# Shaping a minibinder against YczG

The surface that the binder covered on YczG, an HTH-type transcriptional regulator, was largely hydrophobic. Two stretches of the target chain, both mostly helical, came together there to present leucine, phenylalanine, alanine and valine side chains, along with a few serines and exposed backbone groups.

Target sequence: MRIPSHPARRDIQLSGVFHALSDPARLAIVAQLGADGERYCSELDVRLSKSTLSHHLKVLREAGVTWTRIDGTRRLTALRRDDLDALFPGLLPAVLGAAAQPAGGA

The binder was a 71-residue miniprotein that met this surface mainly with its second and third helices.

Starting binder: GPAEAAETRRNLREARRMIKELPEREEKRDLARQFYEFYLDLKRKAKSEDAAERKMMRIQAGILLELLARQ

Co-folded model of the target and the binder:
Amino acid sequence: MRIPSHPARRDIQLSGVFHALSDPARLAIVAQLGADGERYCSELDVRLSKSTLSHHLKVLREAGVTWTRIDGTRRLTALRRDDLDALFPGLLPAVLGAAAQPAGGA
Amino acid sequence: GPAEAAETRRNLREARRMIKELPEREEKRDLARQFYEFYLDLKRKAKSEDAAERKMMRIQAGILLELLARQ
């Protein structure tokens, strides 16, 4: 089986989610996924190598923040909105609000 | 900087107060425990000498407050 590994809803932990979101690149990825729907990994507007992006997407997936679905030779990714909203009401709006703010001074 | 550290401490203090005020129903008790564990982790990491880590912890403290406000 070559399906990407995802935790079940009940196994998603708040601490794991926040660890996955403790990196500016991963916050930027989540911000771009904030709209409904799926995006090809190639559609993410980040300044990262393929291997670095793949690593970040794996971290988000294994924490339960994102789904990854195989589409031929390409991968689609989306926020696990239903799961995160059920477990942690308000989490995604708070994260997306924080990610939309410009970095403060320095 | 000092202003950022003060804001983080204020946000964490407010988060602790809000966690304490969550309903005591069993379903909310588990969520309250997860919030408290995250709060403790942020409190510890807020003392980091790494400026980038402190900035990320400030952002996450703000997220925690927003999340608690929606409970």

The structures were predicted, and every binding outcome was inferred from them rather than measured. Each trial made substitutions in the template, the best binder up to that point, and was compared with it.

## 1. Q34V

Binder Q34, on helix 2, lay against target L14 and hydrogen-bonded to its backbone. With valine there, the design ranked worse. The variant could not be placed reliably on the target, perhaps because a valine side chain cannot supply that hydrogen bond.

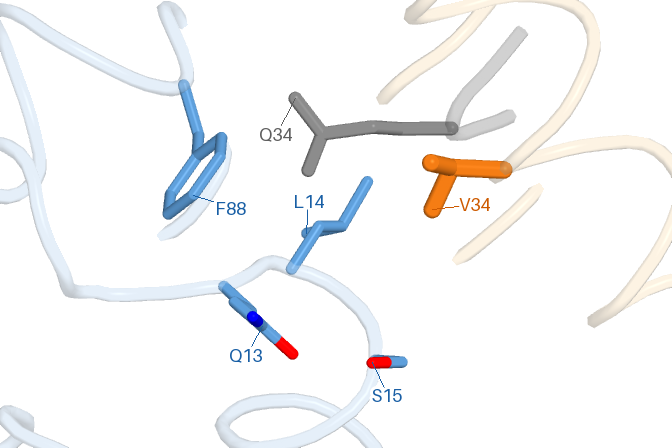
Q34V beside target Q13, L14, S15 and F88, with the old side chain gray, the new one orange and target residues blue. Here and below, any dashes link polar atoms that lie close in one sampled model; the discussion ignores those that don't recur across predictions.

## 2. A61L

Binder A61 sat on helix 3 without any consistent target contact. Leucine improved predicted binding, and A61L entered the template. L61 made no lasting contact either, so the interface did not explain the gain; better packing within the binder was one possibility.

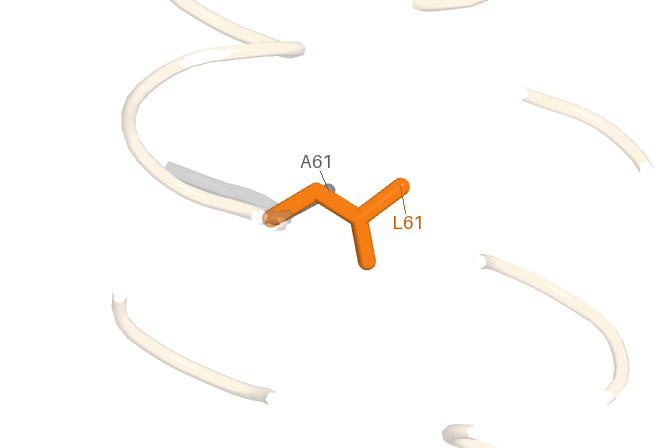
A61L, with no target residue near enough to be drawn.

## 3. L67F

Farther along helix 3, binder L67 nestled against target L14, F18, G90 and L91. Computed binding went down when it became phenylalanine. The ring reached target F88 but gave up L14, suggesting that a flat aromatic group fitted this spot less well than leucine.

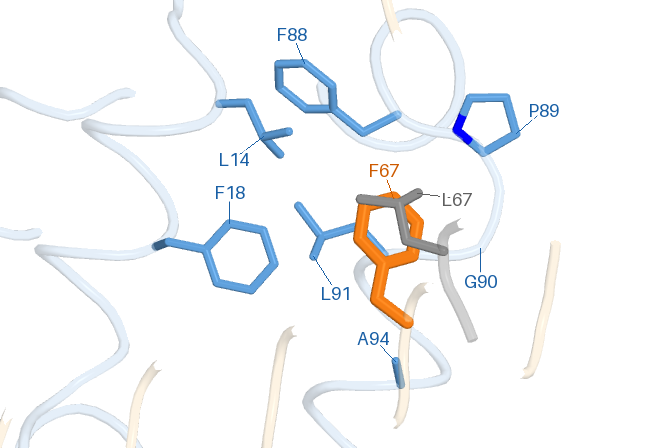
L67F among target L14, F18, F88, G90 and L91.

## 4. L67I+R70L+Q71L

This trial changed binder L67 again, together with R70, which rested on target G90, and the terminal Q71, which grazed target P89. The variant ranked far worse. No dependable binding arrangement emerged. Altered branching at position 67 or the loss of polar side chains at the tip might have contributed, but their effects could not be separated.

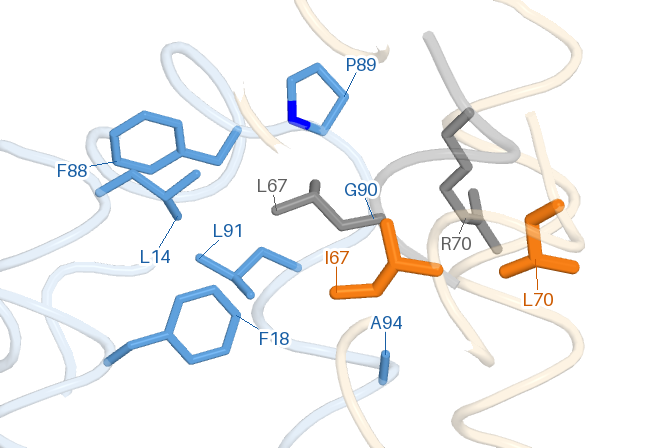
L67I and R70L near target L14, F18 and the stretch from F88 to L91.

## 5. I59V+Q60S+E66F

On binder helix 3, I59 brushed target L27 and A98, Q60 hydrogen-bonded to the backbone of target F18 and touched S22, and E66 lay against target A94. Replacing all three sharply reduced predicted binding and left the binder's position uncertain. Serine was probably too short to keep the glutamine's hydrogen bond, although that substitution was not tested alone.

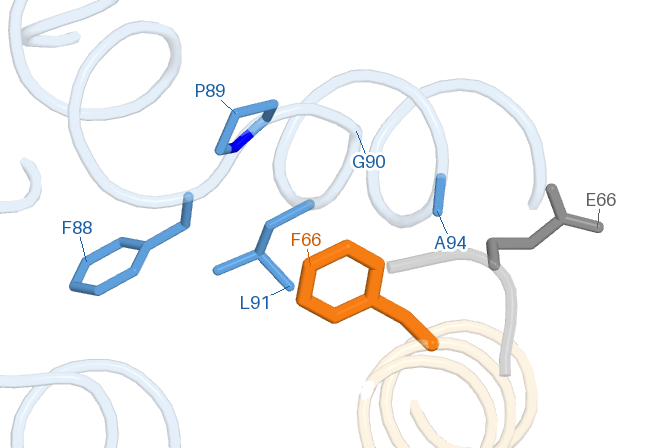
E66F near target G90, L91 and A94.

## 6. I63L

Binder I63, on helix 3, spanned target F18, A94, V95 and A98. Exchanging it for its isomer leucine was predicted to be deleterious. L63 retained only F18. Since the two side chains are similarly hydrophobic, the likely difference was shape: isoleucine branches closer to the backbone, which apparently suited the facing target helix.

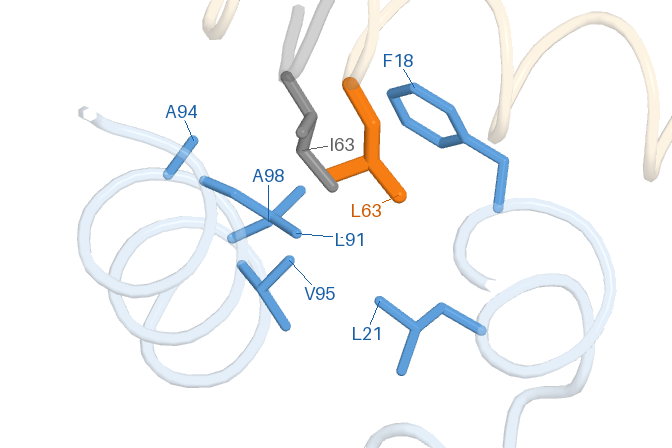
I63L facing target F18, A94, V95 and A98.

## 7. F38V

Back on helix 2, binder F38 leaned on target F18. With valine in its place, the design ranked far better and became the template. V38 touched target L14 and S15 as well as F18. Elsewhere, binder Q60 and L64 gained contact with target F18, and Q60 added a hydrogen bond to the backbone of target L21. Removing the bulky ring probably let both helices settle more closely onto the surface.

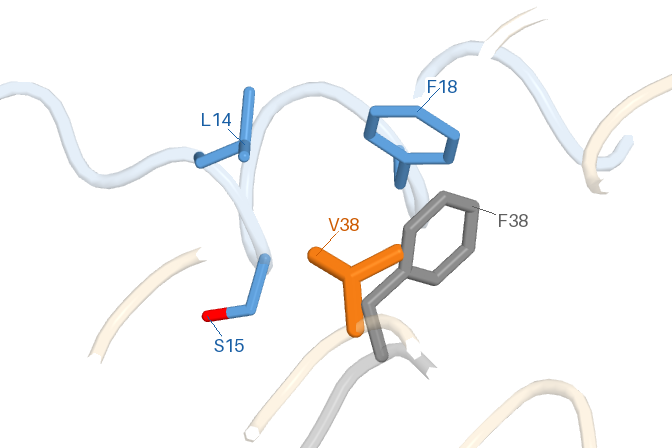
F38V against target L14, S15 and F18.

## 8. Q34W

In this template, binder Q34 touched target Q13 and L14 and still hydrogen-bonded to the L14 backbone. Tryptophan sent computed binding steeply down. The complex had no well-defined arrangement, plausibly because the large, rigid ring could not reproduce glutamine's bonding geometry.

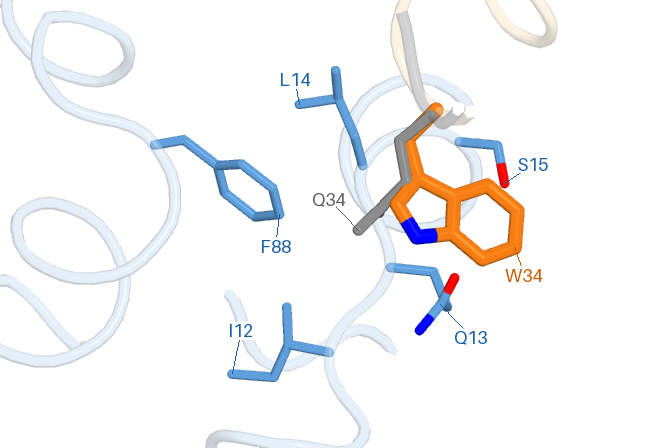
Q34W, laid onto the template's pose, near target I12, Q13, L14, S15 and F88.

## 9. R9E+M56I+L67F

Binder R9, on helix 1, had no regular target partner. On helix 3, M56 covered target S22 and P24, while L67 met target L14, G90 and L91. The combination ranked worse. I56 kept only S22, F67 added target F88, E9 remained unengaged, and binder Q60 lost its bond to target L21. The result agreed with L67F alone, though the shorter reach of I56 may also have mattered.

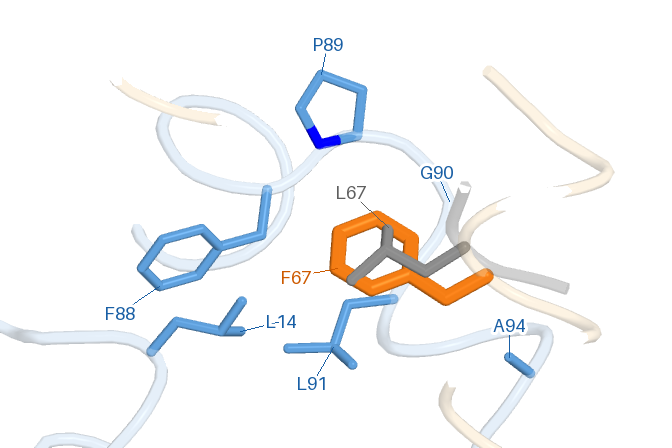
L67F beside target L14, F88, G90 and L91.

## 10. F35A

Binder F35, on helix 2, pressed against target L14. Trimming it to alanine was predicted to be beneficial, and the substitution was carried forward. A35 only skimmed L14, so added contact did not account for the gain. The ring may have crowded the interface, or alanine may have favored the helix.

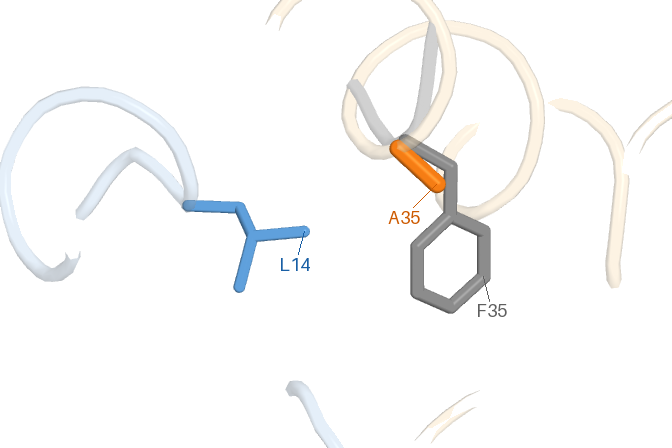
F35A next to target L14.

## 11. R70A

Near the end of helix 3, binder R70 lay over target G90. Predicted binding was essentially unchanged with alanine, and the template kept its arginine. A70 made just glancing contact with target P89 and G90, implying that the long, charged side chain had offered little net benefit.

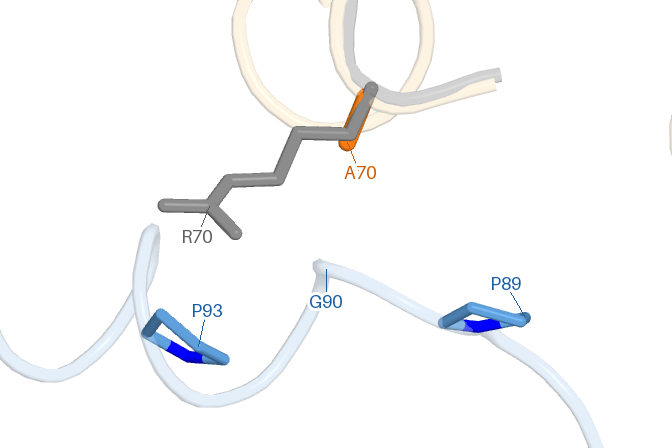
R70A near target P89, G90 and P93.

## 12. E37F+K45L+I63E

On binder helix 2, E37 touched target S15 and K45 grazed target S22, while I63 on helix 3 still bridged target F18, A94, V95 and A98. Together, the substitutions were predicted to be strongly deleterious. No convincing placement remained. Burying a glutamate's charge in the hydrophobic patch opposite position 63 was a likely cause, but the other two changes could not be excluded.

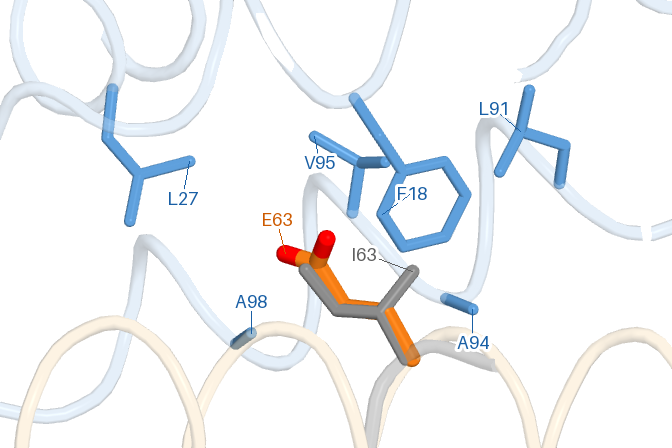
I63E, superimposed on the template's pose, among target F18, L91, A94, V95 and A98.

## 13. A35F+E37Q+L67I

Binder A35 lightly touched target L14, E37 met target S15, and L67 sat against target L14, F88 and L91. With all three replaced, computed binding went down. F35 regained fuller contact with L14, Q37 scarcely reached S15, and I67 kept L91 but traded L14 and F88 for target F18. Undoing the favorable F35A probably contributed, and the shifted packing at position 67 may have added to the cost.

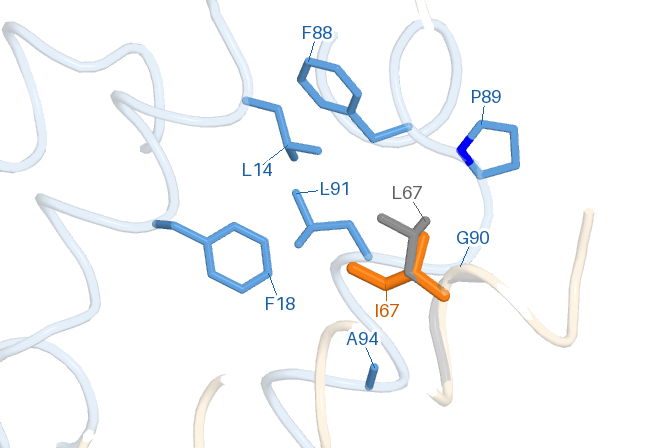
L67I surrounded by target L14, F18, F88 and L91.

## 14. P23G+E66K+R70A

Binder P23, on helix 1, had no persistent target contact, whereas E66 rested on target A94 and R70 on target G90. This variant ranked better, and all three substitutions joined the template. G23 stayed out of the interface, K66 still touched A94, and A70 brushed target P89 and G90. These contacts offered no clear explanation. R70A alone had been about neutral, which pointed toward P23G, E66K or a combined effect.

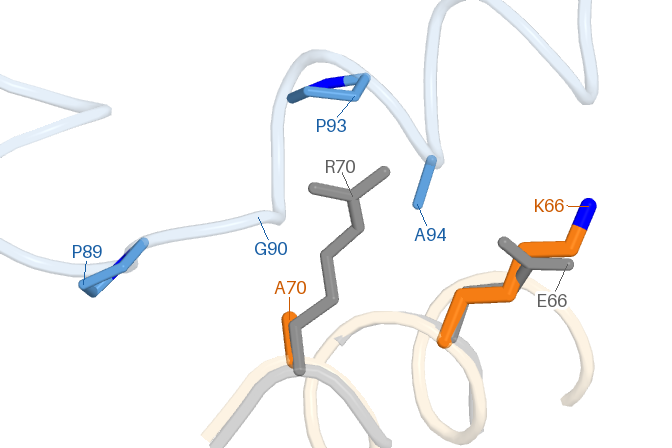
R70A and E66K alongside target P89, G90, P93 and A94.

## 15. K55T

Binder K55, on helix 3, did not consistently reach the target. Threonine was predicted to be roughly neutral and was not retained. T55 also lacked a steady partner, as might be expected of a position that mattered little to the interface.

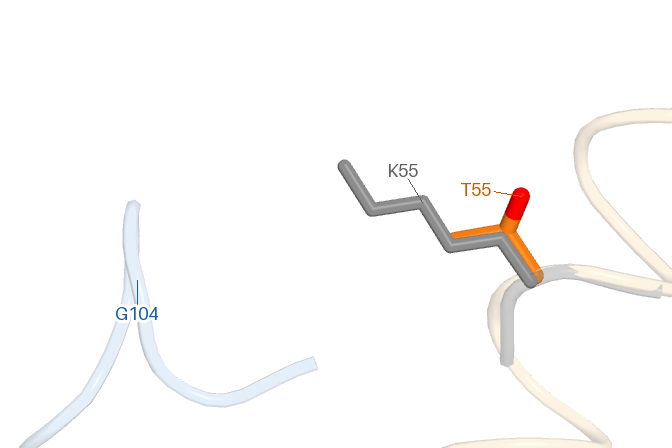
K55T with target G104.

## 16. Q34G+E37Q+L64P

Binder Q34 held its hydrogen bond to the backbone of target L14, E37 lay against target S15, and L64, on helix 3, touched target F18. Predicted binding was greatly reduced by the triple substitution. How the chains met was left unresolved. Glycine removed the bonding side chain and proline probably disturbed helix 3, so either could have been responsible.

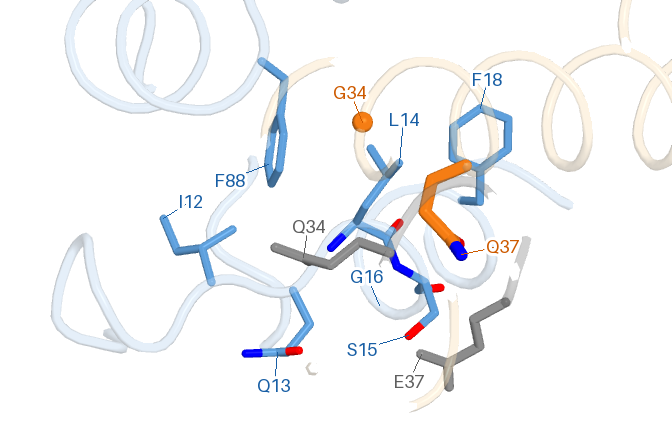
Q34G and E37Q, overlaid on the template's pose, near target Q13, L14, S15 and F18.

## 17. V38Y

Binder V38 fitted against target L14, S15 and F18. The tyrosine variant ranked worse. Y38 touched only F18, as phenylalanine had, and binder E37 lost target S15, although binder M56 picked up target D23. Both aromatic residues thus ranked below valine, supporting the idea that this position had little room for a ring.

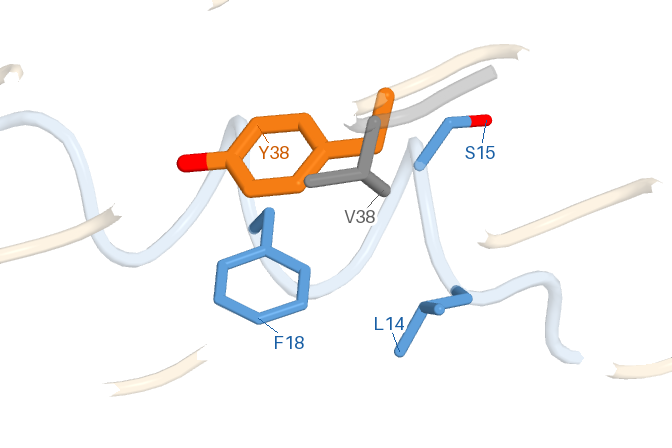
V38Y opposite target L14, S15 and F18.

## What the predictions favored

The best design overall came from trial 14. It carried P23G+F35A+F38V+A61L+E66K+R70A, ranked far better than the start, and had a confidently predicted interface.

Final binder: GPAEAAETRRNLREARRMIKELGEREEKRDLARQAYEVYLDLKRKAKSEDAAERKMMRIQLGILLKLLAAQ

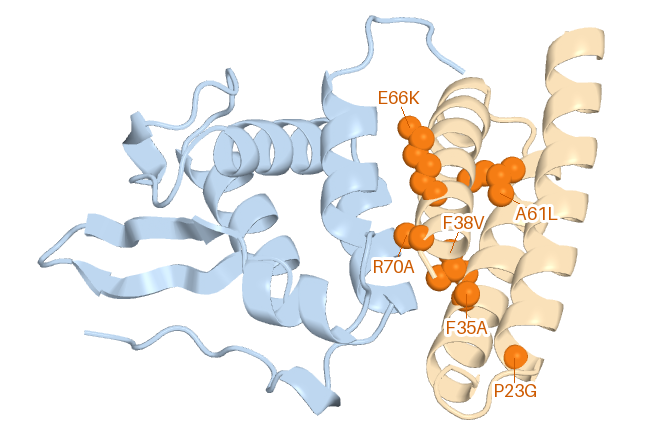
The final complex, with the target pale blue, the binder pale orange and the side chains that differ from the start as orange spheres.

The predictions favored closely fitting aliphatic side chains around target L14 and F18. Valine was preferred at binder position 38, isoleucine at 63 reached across to target A94, V95 and A98, and leucine at 67 linked target L14, F88 and L91. Binder L31, M56 and L64 extended the packing, and E37 touched target S15, though none of these was varied alone.

They also favored glutamines that reached the target backbone: binder Q34 bonded to target L14, and Q60 to target F18 and L21. The evidence was firmest for Q34, where single substitutions ranked worse. Binder Q71 bonded to the backbone of target P89, but its contribution was not isolated. Away from the center, alanine was preferred to phenylalanine at binder position 35 and leucine to alanine at 61, while 55 and 70 tolerated smaller residues.

What to avoid, by the same predictions, was aromatic bulk at binder positions 34, 35, 38 and 67, leucine at 63, and loss of the Q34 hydrogen bond. A charge at 63, a short side chain at 60 and proline at 64 were also suspect, although each appeared only in combination. On this surface, predicted binding depended more on the fit of a hydrophobic side chain than on making it larger.